Interviewer: One loop leucine stands out on our target, the anaerobic ribonucleoside-triphosphate reductase-activating protein: several side chains of the starting 74-residue minibinder cluster around it.

The target sequence is: MYYSSYKKYDVLNGVGLRHSLFVSGCTHYCKGCFNKRAWDFTYGEVFTEEMQDQIIKDINNSEIHIKGLSVLGGEPFDNVLELYPFIEKFKTKCVNKDLWIWSGYTFEEIVTDDLKKNLLTFADVLIDGRYMEEKRDLTLKFRGSSNQRVIDVQKTLSQNKIVLLYKESFQSF

The starting binder is: SSKEAYRRYAVQVLTEQFSEKIRSIAKEYGISKKDLADLLKEFKALVKAEGEPTADKINDLAVKIIFKIARIAQ

Predicted starting complex, target first:
Amino acid sequence: MYYSSYKKYDVLNGVGLRHSLFVSGCTHYCKGCFNKRAWDFTYGEVFTEEMQDQIIKDINNSEIHIKGLSVLGGEPFDNVLELYPFIEKFKTKCVNKDLWIWSGYTFEEIVTDDLKKNLLTFADVLIDGRYMEEKRDLTLKFRGSSNQRVIDVQKTLSQNKIVLLYKESFQSF
Amino acid sequence: SSKEAYRRYAVQVLTEQFSEKIRSIAKEYGISKKDLADLLKEFKALVKAEGEPTADKINDLAVKIIFKIARIAQ
């Protein structure tokens, strides 16, 4: 797996101060995508074990409290086989740190694939849905277009229905 | 131009979003309301001095302010 960037001290991509991993590779090809270079599965750097251990160390040992890990990029759920062992290590070694994942897939699409679903079960929050340029709204929190959802993953799994952290609202326009 | 006006609006929206995050993080550290107000004024001045900065640049400026918050609280 390749990653396009690793951003320490990410202020905007999630709740609290975070470190963010931007994976490479995406099969969605959304019109107006903000990060077309990340469509290439070989863009950026190889996601080595050394890099994985560095992220874990940074989350636990930053000068300022880090609330958790954000995983974005291209498409995390197009990288499940290589991303899963890292996320498992993160959850084991980074106690009381949360996990936010951004995906162009919907929650419903993810849970129909056993491997994707297994990765999803680690997440606290999923931002789901493809970016849609015609529904663009700069004022939305954590997402670029109004069709996307901010999902409480653990509550959604336990209640067997979608539980939103941030409801869709015309007031958000 | 209308493109230039849109870009200035986008920077304003981002600046307010980052300011909200700075306030939220500062609450965890318990600095005075005066110190927070001064630091938010500094943050906004830094963003303005950049003209039309990228979101990544605004994030870097916000991180500088957050480190100052943490050090004042020590």

What kind of evidence do we have?

Designer: Every structure and binding outcome here is a computed prediction, and none is a measurement.

Interviewer: Take p.Val13Leu + p.Ile66Met. Binder Val13, on helix 1, rests against target Leu138 and Thr139; Ile66, on helix 3, meets target Leu17 and Ile64. Is this mutant predicted to bind worse than the start?

Designer: Yes, it is predicted to bind worse, so the start remains the incumbent. Leu13 keeps only target Leu138, Met66 shifts to target Val11, and binder Gln17 loses its hydrogen bond. The new shapes may fit less well, though neither change is isolated.

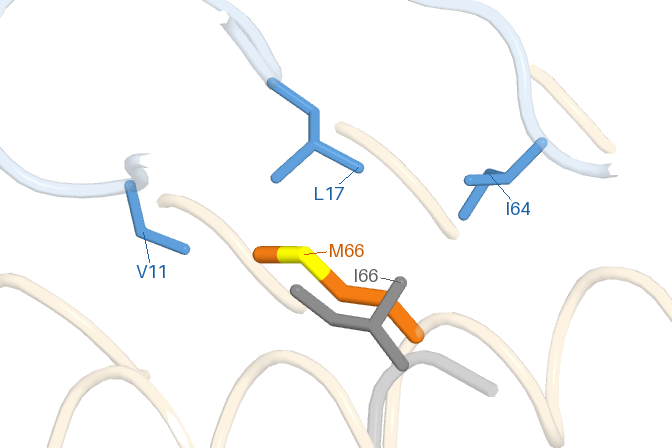
The p.Ile66Met change, old side chain gray and new orange, with target Val11, Leu17 and Ile64 in blue. The close-ups each come from a single predicted structure, whose polar contacts are dashed; the text counts only contacts that most of the models share.

Interviewer: Evaluate p.Gln17Lys + p.Phe18Leu. Binder Gln17 hydrogen-bonds to the backbone of target Leu138, and Phe18 covers target Val11 and Leu12.

Designer: It is predicted to outperform the incumbent, and both changes carry forward. Lys17 bonds to the target backbone at Leu138 and Leu140 and lies against Thr139, while Leu18 keeps both hydrophobic partners. Lysine's amine plausibly suits the loop's carbonyls, but the credit belongs to the pair.

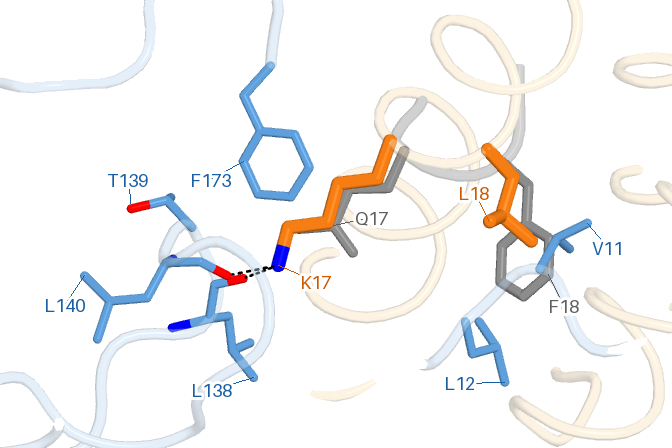
The p.Gln17Lys + p.Phe18Leu changes with target Val11, Leu12, Leu138, Thr139 and Leu140.

Interviewer: Binder Tyr6 now hydrogen-bonds to target Arg136 and leans on both it and Leu138. Would p.Tyr6Glu be expected to lose grip?

Designer: No, its predicted grip stays about the same, and the incumbent stands. Glu6 only grazes target Arg136, suggesting that the ring's contacts are dispensable.

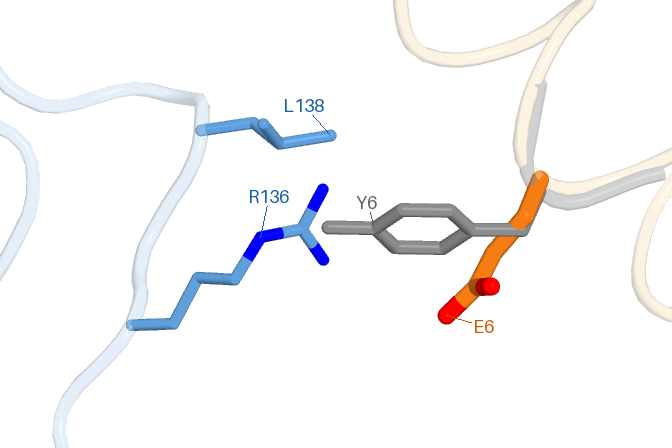
The p.Tyr6Glu change beside target Arg136 and Leu138.

Interviewer: Binder Glu20 has no steady partner in the incumbent. Is predicted binding worse after p.Glu20Ala?

Designer: No, modelled binding is about the same, so glutamate stays. Alanine finds no partner either, so there is presumably little to lose.

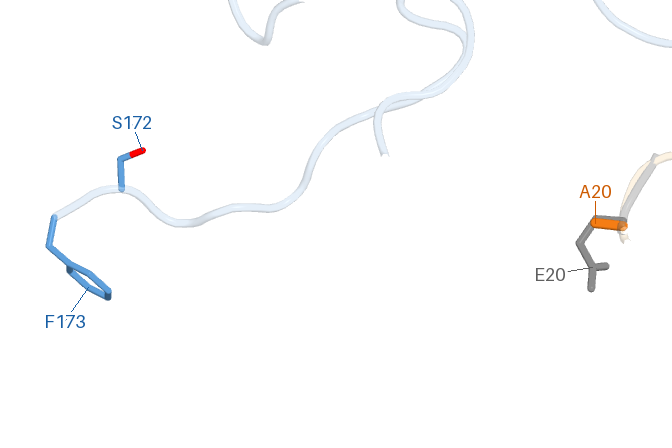
The p.Glu20Ala change with target Ser172 and Phe173.

Interviewer: Evaluate p.Val63His + p.Phe67Ile. Both original binder residues touch target Tyr9, and Phe67 also meets target Glu63 and Ile64.

Designer: It is predicted to underperform by a wide margin and is dropped. The mutant cannot be placed reliably on the target, so its contacts are unknown. A larger, polar histidine may fit poorly against target Tyr9, but isoleucine could also contribute.

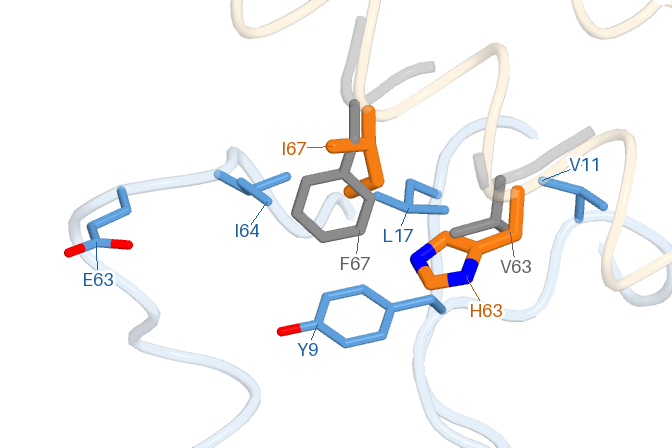
The p.Val63His + p.Phe67Ile changes with target Tyr9, Glu63 and Ile64.

Interviewer: Binder Leu18 sits against target Val11 and Leu12. Would p.Leu18Val loosen the modelled grip?

Designer: No, its grip is predicted to tighten, making this the incumbent. Val18 touches only target Val11, while binder Lys21 shifts its packing to target Gly16 and binder Ile66 regains target Leu17. The smaller side chain may let its neighbours settle against that loop.

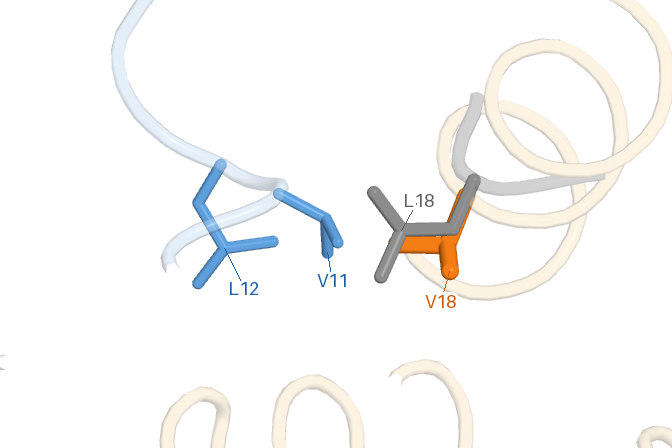
The p.Leu18Val change beside target Val11 and Leu12.

Interviewer: Binder Phe67 still contacts target Tyr9, Glu63 and Ile64. Is p.Phe67Arg predicted to make a worse binder?

Designer: No, computed binding is about level, and phenylalanine stays. Arg67 loses target Tyr9, keeps Ile64 and forms a salt bridge with Glu63. Charge pairing may offset the lost aromatic contact.

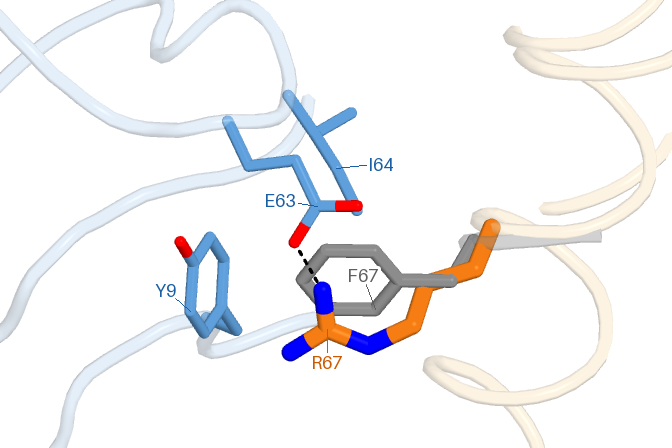
The p.Phe67Arg change among target Tyr9, Glu63 and Ile64.

Interviewer: Assess p.Ser24Glu + p.Asp35Glu, on binder helices 1 and 2. Neither original residue consistently touches the target.

Designer: It probably matches the incumbent in predicted binding and is set aside. Binder Ile25 picks up target Gly16 and Leu17, but neither glutamate engages the target, which likely explains the tie.

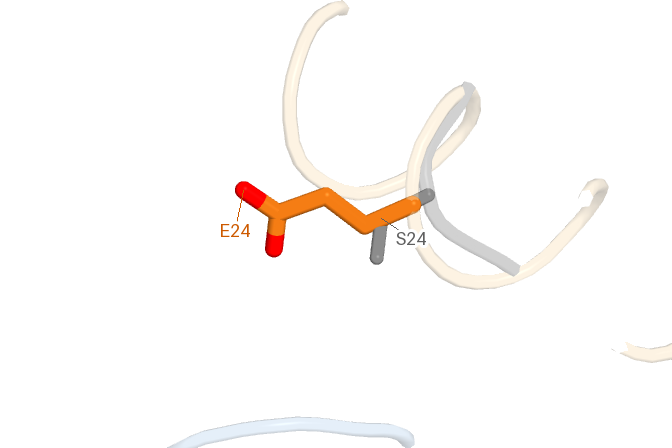
The p.Ser24Glu change, with no target residue near enough to draw.

Interviewer: Consider p.Tyr6Glu + p.Ala55Glu. Binder Tyr6 holds target Arg136 and Leu138, while Ala55 just brushes target Leu12. Would the predicted grip slip?

Designer: No, it is expected to stay about the same, so neither change is kept. Glu6 now forms a salt bridge with target Arg136, and Glu55 remains marginal. Glutamate ties with or without that bridge, so position 6 seems permissive.

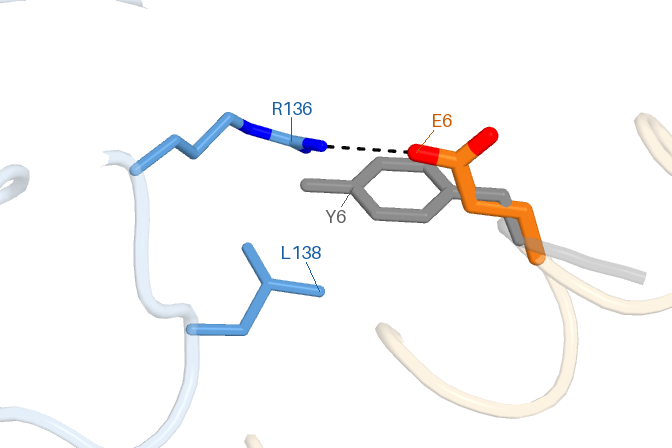
The p.Tyr6Glu change with target Arg136 and Leu138.

Interviewer: Binder Val13 presses against target Leu138. Is modelled binding worse after p.Val13Ala?

Designer: Yes, it is predicted to be worse, and valine stays. Alanine hardly reaches that leucine, suggesting that valine's two extra carbons provide useful hydrophobic contact.

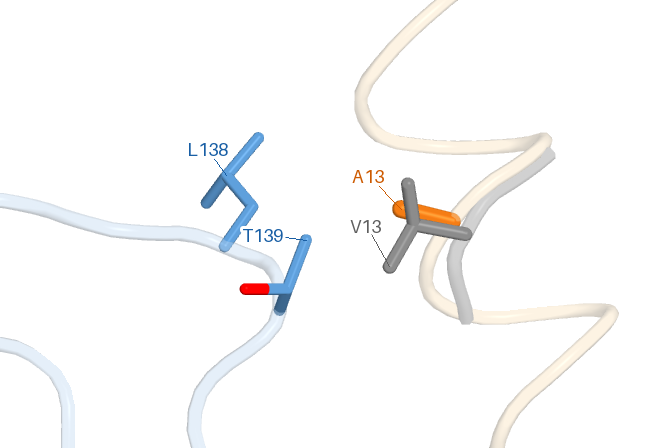
The p.Val13Ala change near target Leu138 and Thr139.

Interviewer: Evaluate p.Lys21Gln + p.Ala70Trp. Binder Lys21 bonds to the target backbone at Val11, Gly14 and Gly16, also resting on Gly16. Binder Ala70 touches target Ile64.

Designer: It is predicted to outperform the incumbent and takes its place. Gln21 keeps those bonds and lies against target Val15. Trp70 spreads over target Glu63 and Ile64 and hydrogen-bonds to the Glu63 backbone. The indole may bury more surface, and a neutral amide may be easier to bury than lysine, but their effects are not separated.

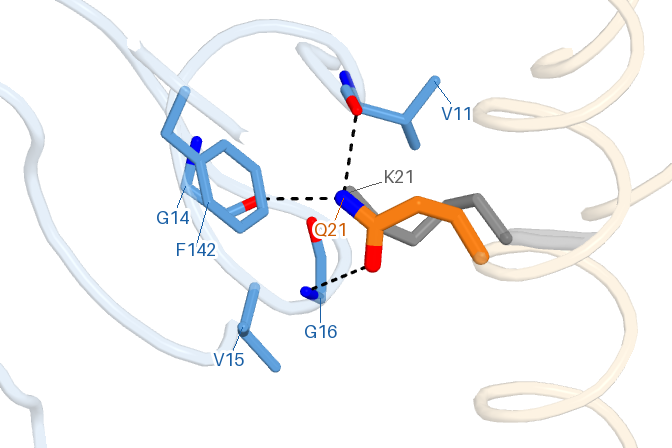
The p.Lys21Gln change with target Val11, Gly14, Val15 and Gly16.

Interviewer: Binder Asn59 bonds to the target backbone at Tyr9 and Val11 and touches Leu12; binder Ile66 meets target Leu17. Would p.Asn59Met + p.Ile66Leu be expected to lose grip?

Designer: Yes, its predicted grip loosens, so the incumbent holds. Met59 contacts target Val11 and Leu12 without those hydrogen bonds, while Leu66 retains target Leu17. Losing the amide is the likelier cause, although the pair cannot prove it.

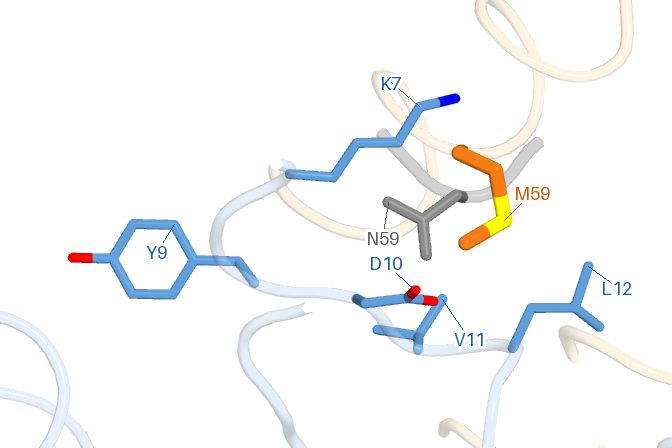
The p.Asn59Met change alongside target Lys7, Tyr9, Asp10, Val11 and Leu12.

Interviewer: The binder's own Tyr9 rests on target Leu138, and its Ile25 on target Gly16 and Leu17. Is p.Tyr9His + p.Ile25Tyr predicted to bind worse?

Designer: Yes, computed binding is worse, and both changes are dropped. His9 scarcely reaches target Leu138. Tyr25 keeps isoleucine's partners and adds a backbone bond to target His65, but binder Ile66 loses target Leu17. Lost packing may outweigh the added bond.

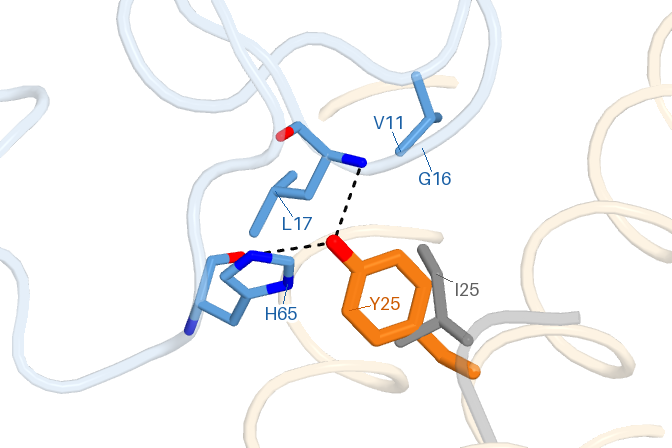
The p.Ile25Tyr change with target Val11, Gly16, Leu17 and His65.

Interviewer: Assess p.Phe67Trp. Binder Phe67 currently lies against target Tyr9 and Ile64.

Designer: It probably matches the incumbent in modelled binding, so phenylalanine remains. Tryptophan touches the same partners, and its extra bulk apparently adds little.

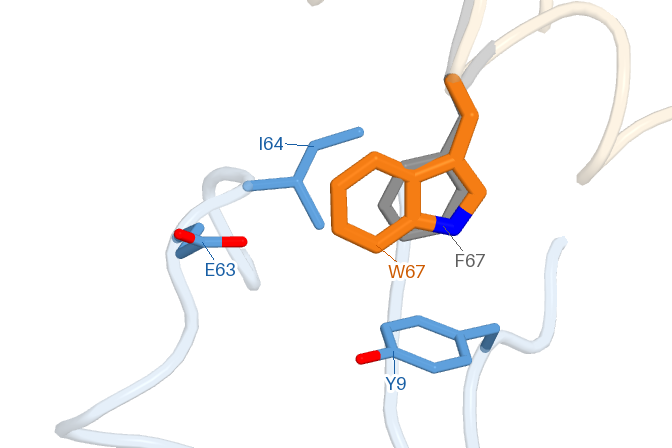
The p.Phe67Trp change beside target Tyr9, Glu63 and Ile64.

Interviewer: In this incumbent, binder Glu20 forms a salt bridge with target Lys141. Would p.Glu20Tyr weaken the predicted grip?

Designer: No, the expected grip is about the same, and the incumbent stays. Tyr20 has no lasting target contact. The bridge comes and goes between designs, so it probably contributes little.

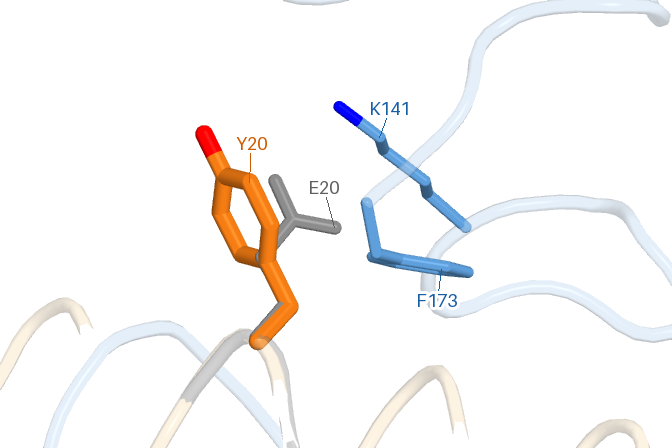
The p.Glu20Tyr change with target Lys141 and Phe173.

Interviewer: Binder Leu14 skims target Leu12, while Trp70 covers target Glu63 and Ile64 and makes its backbone bond. Is predicted binding worse after p.Leu14Val + p.Trp70Phe?

Designer: No, it is predicted to be about the same, and neither change carries forward. Val14 remains peripheral, and Phe70 covers both target residues without the bond. That suggests aromatic coverage matters more here than hydrogen bonding.

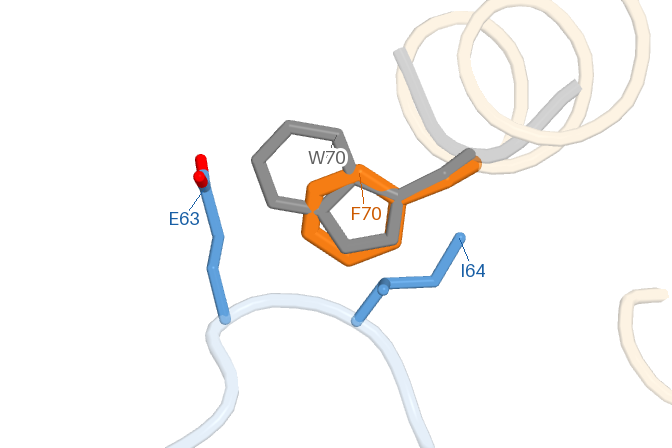
The p.Trp70Phe change against target Glu63 and Ile64.

Interviewer: Which design ranks highest overall?

Designer: The one carrying p.Gln17Lys + p.Phe18Val + p.Lys21Gln + p.Ala70Trp. It is predicted to bind far better than the start, with a confidently modelled interface.

Its sequence is: SSKEAYRRYAVQVLTEKVSEQIRSIAKEYGISKKDLADLLKEFKALVKAEGEPTADKINDLAVKIIFKIWRIAQ

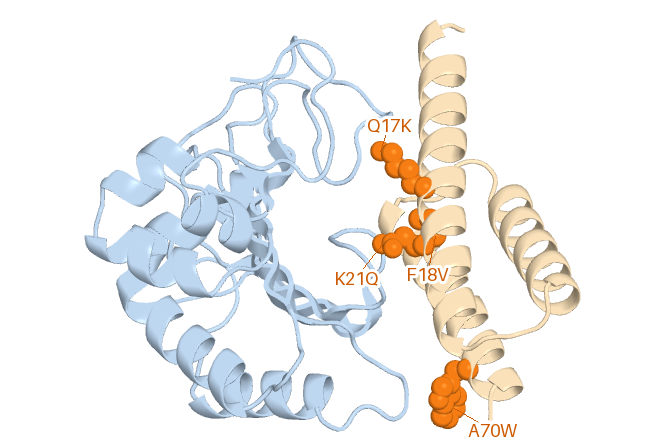
The final complex, target pale blue and binder pale orange, with side chains that differ from the start as orange spheres.

Interviewer: What does this target want from a binder?

Designer: The predictions favor polar side chains that hydrogen-bond to its backbone: binder Lys17 for target Leu138 and Leu140, binder Gln21 for target Val11, Gly14 and Gly16, and binder Asn59 for target Tyr9 and Val11.

Around them, they favor carefully sized hydrophobic groups. Binder Tyr9 and Val13 cover target Leu138 and Thr139, binder Ile25 and Ile66 meet target Leu17, and binder Val63 meets target Tyr9. An aromatic ring at binder position 70 covers target Glu63 and Ile64. Single changes support valine over alanine at binder position 13 and over leucine at 18; the other preferences rest on pairs.

Binder positions 6 and 20 appear tolerant, and 67 accepts phenylalanine, tryptophan or arginine, but new salt bridges bring no predicted gain. The predictions argue against shrinking binder Val13 and against the pairs p.Val13Leu + p.Ile66Met, p.Asn59Met + p.Ile66Leu, p.Tyr9His + p.Ile25Tyr and, above all, p.Val63His + p.Phe67Ile.